The target was a type II toxin-antitoxin system RelE/ParE family toxin from Alphaproteobacteria.

Target sequence: MPSDREPGYFLSRAAERDLDLIWDYTSQQWGISQADTYLRRIHAALARLPDFPGAGHAVDEIRQGYRVLPIEARCAFYRTMKDGIEVVRILHGRMAARGKFAVAKQGE

Starting nanobody, numbered sequentially along the chain: EVQLLESGGGLVQPGGSLRLSCAASGFNIRLYAMSWVRQAPGKGPEWVSGIGPFDDTTYYARSVKGRFTISRDNSKNTLYLQMNSLRAEDTAVYYCARHKHVHRVSSDPSLLRYRGQGTLVTVSS

The two are predicted to dock like this:
């Protein structure tokens, strides 16, 4: 059955680095199996976003057109694209509350 | 930049085995769905096998299921294809590829974003 037009999600370079750092910390603290399990849960939540792009809360006051979805102890900042969504950052809730998202506004 | 480099191809007799490797740079393979695709002379690309991100769920084309095994070593940022019980119809250039979307393994080659130069596997008596 063809499914070649299904929407999906993409990662920015910054979000890739965020996930790498999350994996590194988790693996050092609790081992590789726990790090893989934790990131699978994050990915499962992100994988639902292309089907429900409005699931997060709009945060236009931080950056026009962006939304945030809480996942575990993190916040995923994302935007809609023509064939899915782009996850721009995955930050701690405290960093999001302090506006740390705006510090990464360069094309990282 | 994203780069994929396939190796391990060669000439092998029917019934033989080969292990293909794909070294990835510019991204971590743990984050993305990955696949092997092959193209026989004069034919279009054919999806062979895929592996999902993180959970290592594997998928196989019916023509290779039970004979081929996809795997990856995240610490070496390398994808593998173990090919056993090779047949003449397995003769092709094999490419590793990253899927367009992070989480979806698709058997549609048009949904693959990046691939390498390929490695030739020839199965001949």
């Amino acid at each position: 059955m063809p499914s070649d037009r299904e929407p999906g999600y993409f990662l920015s370079r910054a979000a890739e680095r965020d996930l790498d750092l999350i994996w590194d910390y988790t693996s050092q603290q609790w081992g590789i199996s726990q790090a893989d399990t934790y990131l699978r849960r994050i990915h499962a939540a992100l994988a639902r976003l292309p089907d429900f792009p409005g699931a997060g809360h709009a945060v236009d006051e931080i950056r026009q057109g962006y939304r945030v979805l809480p996942i575990e102890a993190r916040c995923a900042f994302y935007r809609t694209m023509k064939d899915g969504i782009e996850v721009v950052r995955i930050l701690h809730g405290r960093m999001a509350a302090r506006g740390k998202f705006a510090v990464a506004k360069q094309g990282e | 930049e994203v780069q994929l480099l396939e190796s391990g191809g060669g000439l092998v007799q029917p019934g033989g085995s080969l292990r293909l490797s794909c070294a990835a740079s510019g991204f971590n393979i743990r984050l993305y769905a990955m696949s092997w695709v092959r193209q026989a002379p004069g034919k279009g690309p054919e999806w062979v096998s895929g592996i999902g991100p993180f959970d290592d769920t594997t998928y196989y084309a019916r023509s290779v299921k039970g004979r081929f095994t996809i795997s990856r070593d995240n610490s070496k940022n390398t994808l593998y294809l173990q090919m056993n019980s090779l047949r003449a119809e397995d003769t092709a250039v094999y490419y590793c590829a990253r899927h367009k979307h992070v989480h979806r393994v698709s058997s549609d080659p048009s949904l693959l974003r990046y691939r390498g130069q390929g490695t030739l596997v020839t199965v001949s008596s």

All structures and effects of sequence changes were computed, not measured.

The first mutant, Y32N+L111F, replaced the binder's Y32 in CDR1, which hydrogen-bonded to target E16, and L111 in CDR3, which lay against target D4. With both in place, predicted engagement was worse than for the starting design, which remained the baseline. N32 made no stable contact, F111 only grazed D4, and the binder shifted, losing the backbone bond between its V102 and target Y9. The missing hydrogen bonds probably contributed.

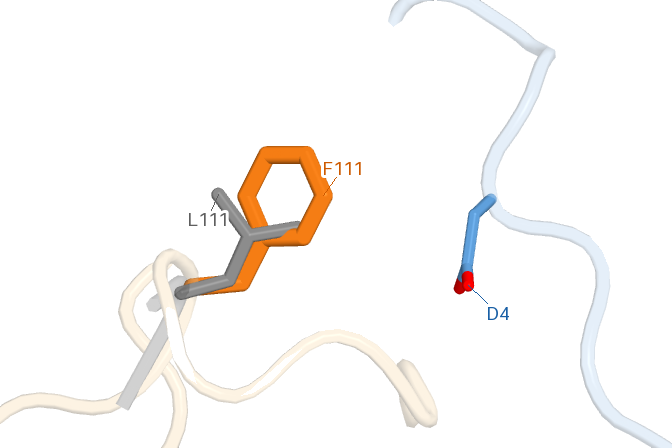
L111F near target D4, with the old binder overlaid on the new pose (old side chain gray, new orange, target blue). Only one of the repeated predictions is pictured each time, with dashes for its possible hydrogen bonds; the description keeps to bonds found in a majority of the models.

F54W+L111W enlarged F54 in CDR2, which touched target L39, R40 and H43, and L111 beside target D4. The pair was predicted to be roughly binding-neutral. W54 kept the same helical neighbors, while W111 merely brushed target D83. New contacts with target P2 may have offset the lost salt bridge from binder K100 to D83.

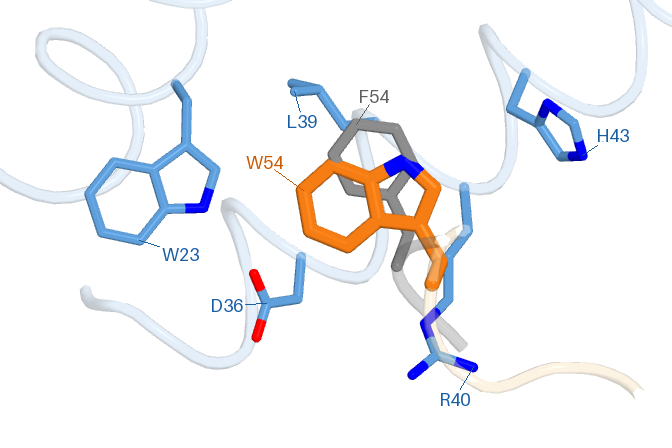
F54W beside target L39, R40 and H43.

L31I+S110D altered L31 in CDR1, which contacted target E16 and L19, and S110 in CDR3, which had no stable partner. Once these were introduced, modelled binding was neither appreciably tighter nor weaker. I31 met target L19 and W23, and D110 remained unengaged. Hydrogen bonds to target E16 and D20 disappeared, perhaps balanced by new contacts with target M1, P2 and D36.

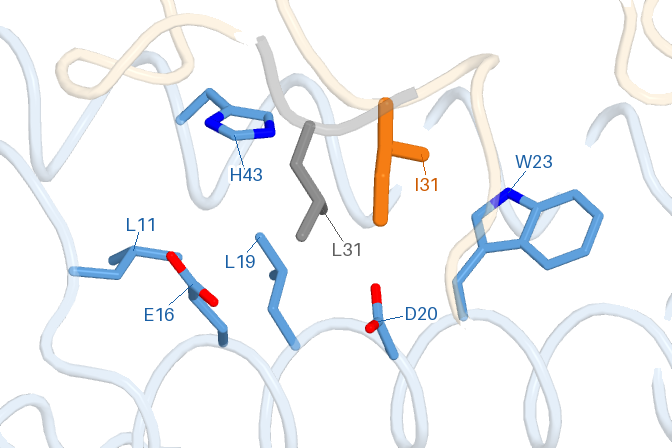
L31I among target E16, L19, D20 and W23.

Y32R+F54V replaced the aromatic residues facing target E16 and target L39, R40 and H43, respectively. The target was predicted to be engaged far worse than by the baseline. The binder could not be placed reliably, so no contacts could be assigned. Removing both rings may have deprived it of support on both helices.

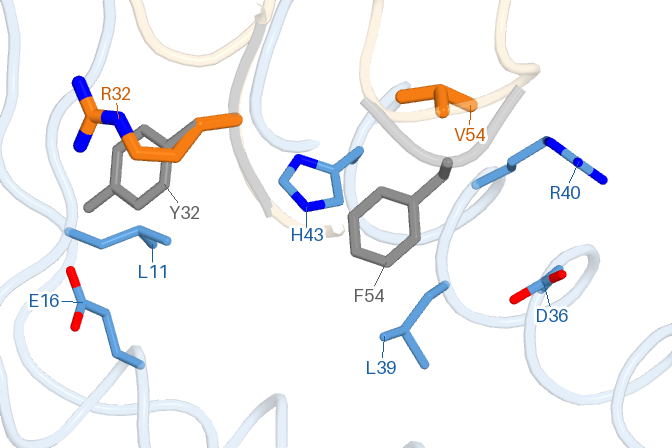
Y32R+F54V overlaid on the earlier pose, near target E16, L39, R40 and H43.

L31Y+H101Y changed L31, beside target E16 and L19, and H101 in CDR3, which rested on target P7, G8 and F10. It was a predicted gain for binding and became the baseline. In a shifted pose, Y31 reached target W23 and L39, while Y101 kept the histidine's neighbors and hydrogen-bonded to the target backbone at D83 instead of G8. Binder W47, Y59 and V105 also met target P2. The added contacts plausibly outweighed lost bonds to target E16 and D20, although neither tyrosine was tested alone.

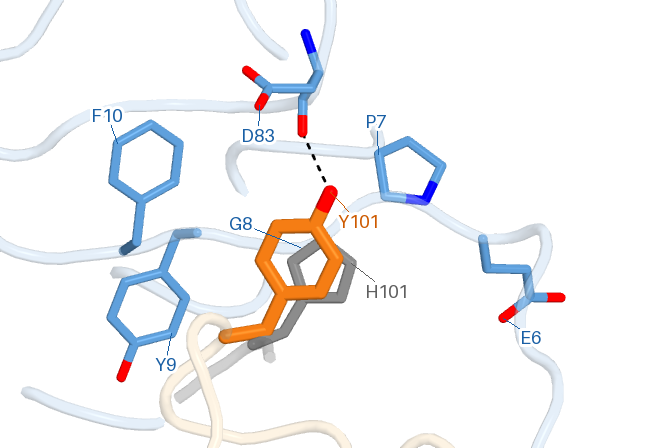
H101Y beside target P7, G8, F10 and D83.

F54Y+R113F altered F54, now against target R40 and H43, and R113 in CDR3, which formed a salt bridge with target E16 and bonded to the target's L11 backbone. After these substitutions, the nanobody was a weaker predicted binder. Y54 added contact with target L39, but F113 had no lasting partner. Loss of the arginine's charge pairing was a likely cause.

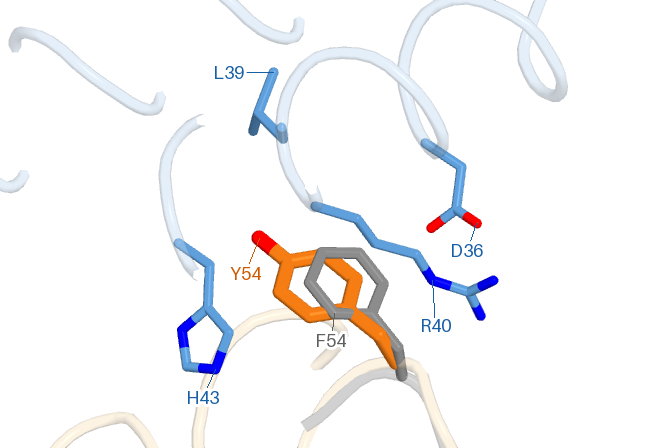
F54Y near target D36, L39, R40 and H43.

Y101D+S106H changed two CDR3 residues: Y101, on target P7, G8, F10 and D83, and S106, hydrogen-bonded to target D4. With this pair, computed engagement fell far below the baseline. H106 still bonded to D4, but D101 retained only G8 and F10, and binder K100 lost its salt bridge to D83. A short carboxylate probably covered this patch poorly and may have been repelled by D83.

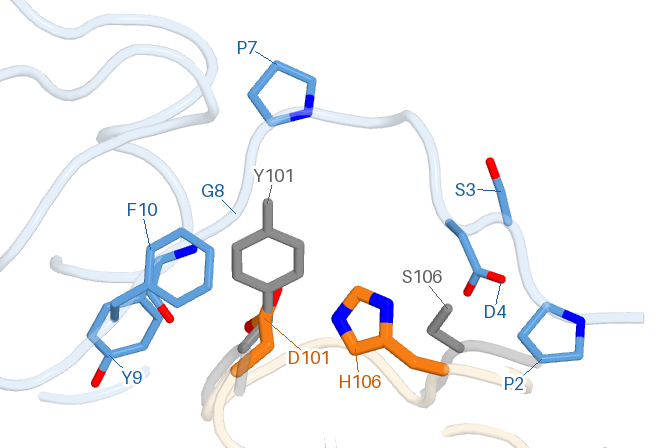
Y101D+S106H with target D4, P7, G8 and F10.

V102A+H103N shortened adjacent CDR3 residues. V102 paired its backbone with target Y9 and touched target L11, while H103 contacted target G8, Y9 and A47. The result was a modelled gain for binding, carried forward as the baseline. A102 preserved the valine's contacts, and N103 gave up A47 but hydrogen-bonded to the Y9 backbone. Binder N28 and Y31 also gained bonds to target D20 and L19, respectively. The smaller side chains may have let the loop settle along the target strand.

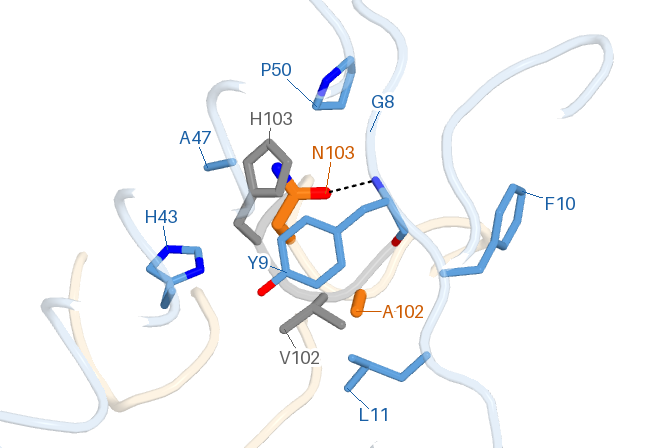
V102A+H103N alongside target G8, Y9, L11 and A47.

S106T+D108P replaced two CDR3 residues hydrogen-bonded to target D4, D108 through its backbone. Once they were replaced, predicted binding weakened. T106 touched target P2 and P108 leaned on D4, but neither kept its bond. Proline lacks a backbone NH, so it plausibly suited this acidic partner poorly.

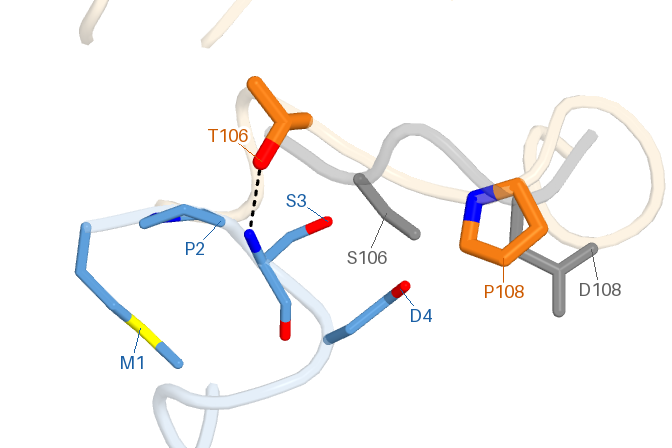
S106T+D108P near target M1, P2, S3 and D4.

Y31E+Y101L removed Y31, hydrogen-bonded to target L19 and D20, and Y101, which spanned target P7 to F10 and D83. This mutant was expected to engage the target far worse than the baseline. E31 kept L19 but placed a negative charge near D20, and L101 reached only G8 and F10. Repulsion and lost hydrogen bonds could both have contributed.

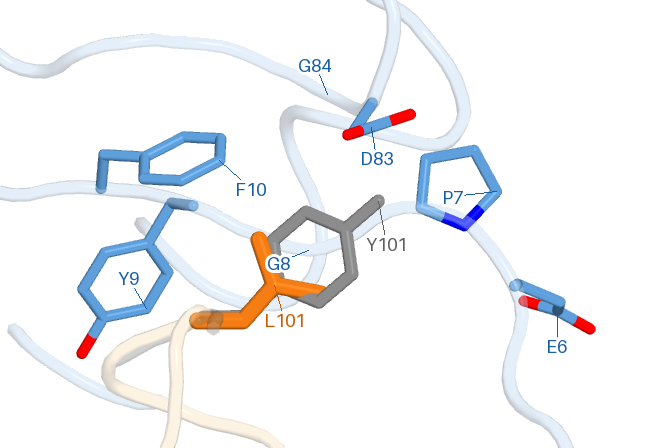
Y101L among target P7, G8, F10 and D83.

P53E+R104Y changed P53 in CDR2, against target H43, and R104 in CDR3, which formed a salt bridge with target E6 and bonded to the target's P7 backbone. It was a large predicted loss for binding. E53 hydrogen-bonded to H43, while binder D56 ceased to, and Y104 made no persistent contact. The missing arginine interactions offered the simplest explanation.

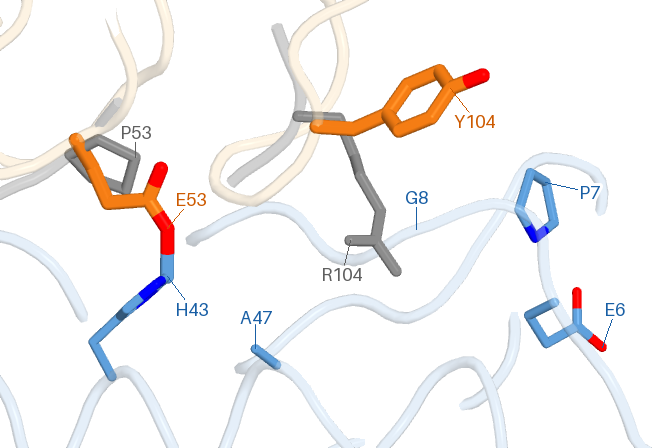
P53E+R104Y with target E6, P7 and H43.

D56H+R104Y again replaced the arginine facing target E6 and P7, along with D56 in CDR2, which hydrogen-bonded to target H43. The nanobody became a far weaker binder in the prediction. H56 disengaged, while Y104 found target S3 and R5. These contacts apparently could not replace the salt bridge. The shared outcome implicated R104Y, although both mutants containing it also lost the bond from D56.

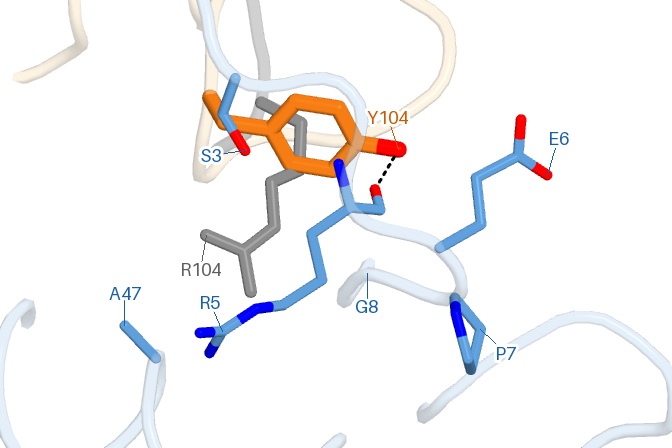
R104Y near target S3, R5, E6 and P7.

Y59I+A102D altered Y59 in CDR2, which touched target P2, and A102, against target Y9 and L11. With both present, modelled engagement about matched the baseline, which was retained. I59 lost P2, whereas D102 kept the backbone pairing with Y9, touched target F10 and bonded to the L11 backbone. Position 102 probably tolerated different side chains because its main interaction used the backbone.

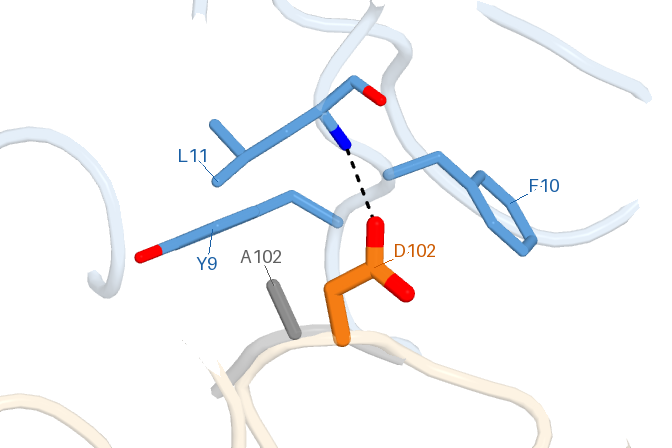
A102D beside target Y9, F10 and L11.

G26S+F54W changed G26 in CDR1, which had no stable target contact, and F54, which met target L39, R40 and H43. The combination was a computed loss for binding. S26 remained unengaged, and W54 added a hydrogen bond to H43, but binder P53 and D56 both lost hold of that histidine. Tryptophan, tolerated in the earlier pairing, may have disturbed contacts that the starting design lacked, though an effect of G26S could not be excluded.

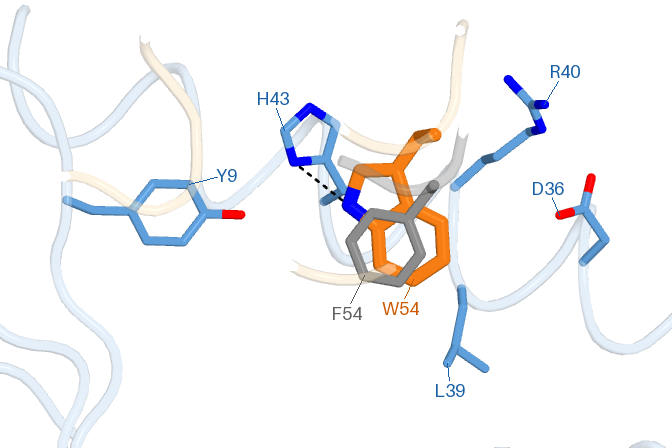
F54W among target Y9, L39, R40 and H43.

Y31S+D108G trimmed Y31, bonded to target L19 and D20, and D108, whose backbone bonded to target D4. Following these substitutions, expected binding was much weaker. G108 kept its backbone bond, but S31 no longer held the target, and binder D56 lost its bond to target H43. Serine was probably too short to reach the helix, and glycine may also have loosened CDR3.

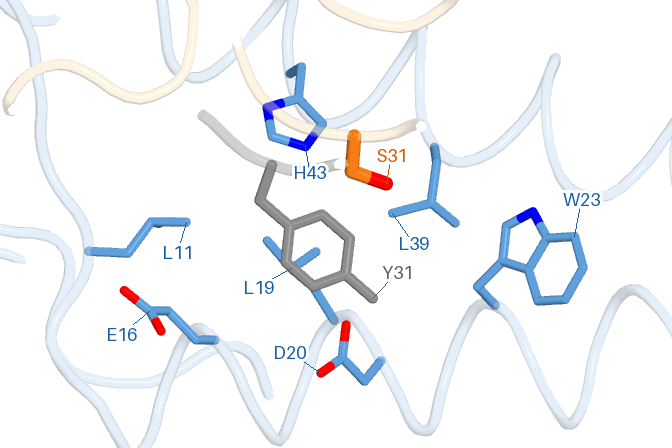
Y31S near target L19, D20 and W23.

R104F+V105I replaced R104, paired with target E6 and P7, and its neighbor V105, on target P2. With these in place, the target was engaged worse in the model than by the baseline. Neither new residue kept a stable contact. Like tyrosine, phenylalanine offered no positive charge for E6, which likely contributed.

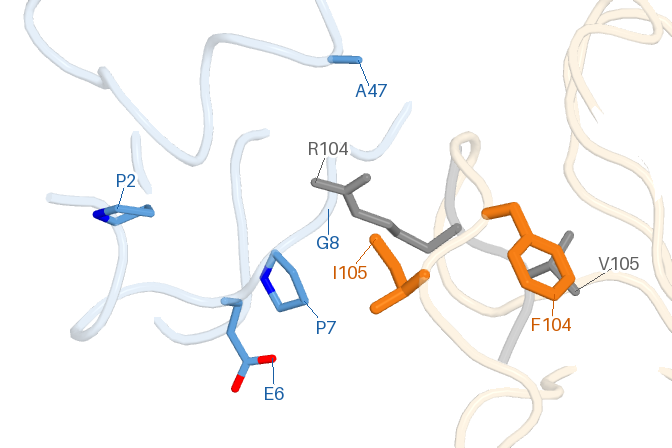
R104F+V105I with target P2, E6 and P7.

Y101H+N103H restored two starting histidines, replacing Y101, across target P7 to F10 and D83, and N103, on target G8 and Y9. The reversion was a large predicted loss for binding. Both bonds to the target backbone survived, and H103 added target H43 and A47, but H101 lost P7 and Y9. Reduced coverage by the smaller ring was a possible cause.

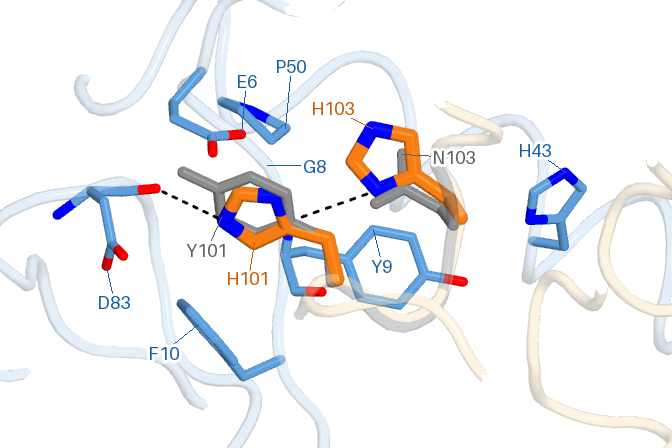
Y101H+N103H beside target G8, Y9, F10, H43 and D83.

Y101H+N103G changed the same residues, which bonded to the target backbone at D83 and Y9, respectively. Once it was introduced, the nanobody became a much weaker predicted binder. H101 again covered only target G8 and F10 while keeping its D83 bond, and G103 scarcely reached target Y9 and H43. The repeated decline suggested that Y101 mattered, although both mutants also lacked N103.

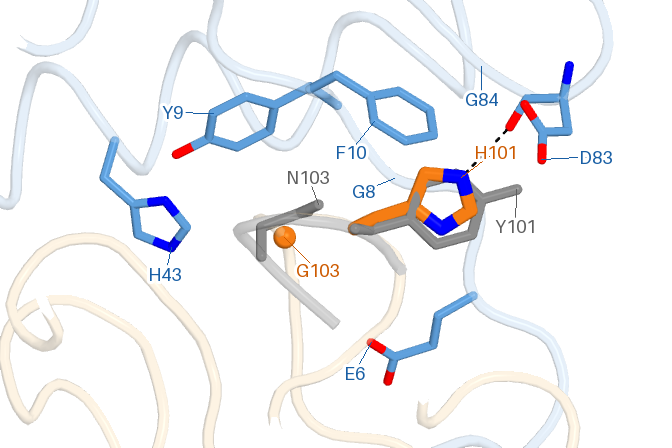
Y101H+N103G near target G8, Y9, F10, H43 and D83.

The best design carried L31Y+H101Y+V102A+H103N. It had a confidently modelled interface and was predicted to bind far better than the starting nanobody.

Final sequence: EVQLLESGGGLVQPGGSLRLSCAASGFNIRYYAMSWVRQAPGKGPEWVSGIGPFDDTTYYARSVKGRFTISRDNSKNTLYLQMNSLRAEDTAVYYCARHKYANRVSSDPSLLRYRGQGTLVTVSS

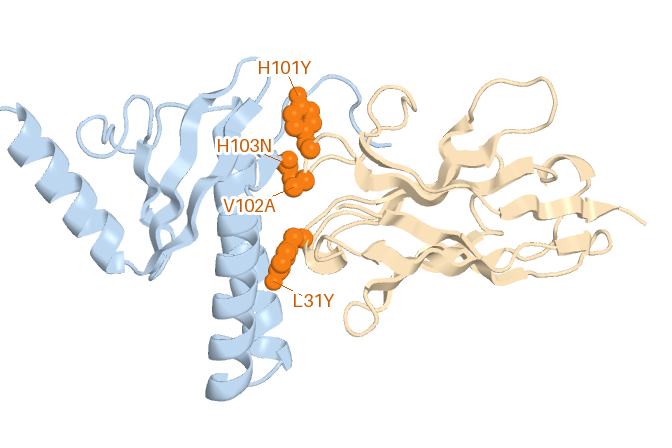
The final complex, with the target pale blue, the binder pale orange and the substituted side chains as orange spheres.

Overall, the predictions favored a CDR3 lying along target P7 to L11. Its core comprised tyrosine at 101, a compact residue preserving backbone pairing at 102, and asparagine at 103, flanked by positive K100 and R104 for target D83 and E6. Elsewhere they favored tyrosine at binder position 31 for target L19 and D20, phenylalanine at 54 with P53 and D56 around target H43, and hydrogen-bond donors at 106 to 108 for target D4.

Because substitutions came in pairs, individual preferences remained inferences. The predictions argued against short or acidic replacements for binder Y31, smaller residues at 101, uncharged aromatics in place of R104 or R113, proline at 108, and removing the rings at 32 and 54 together.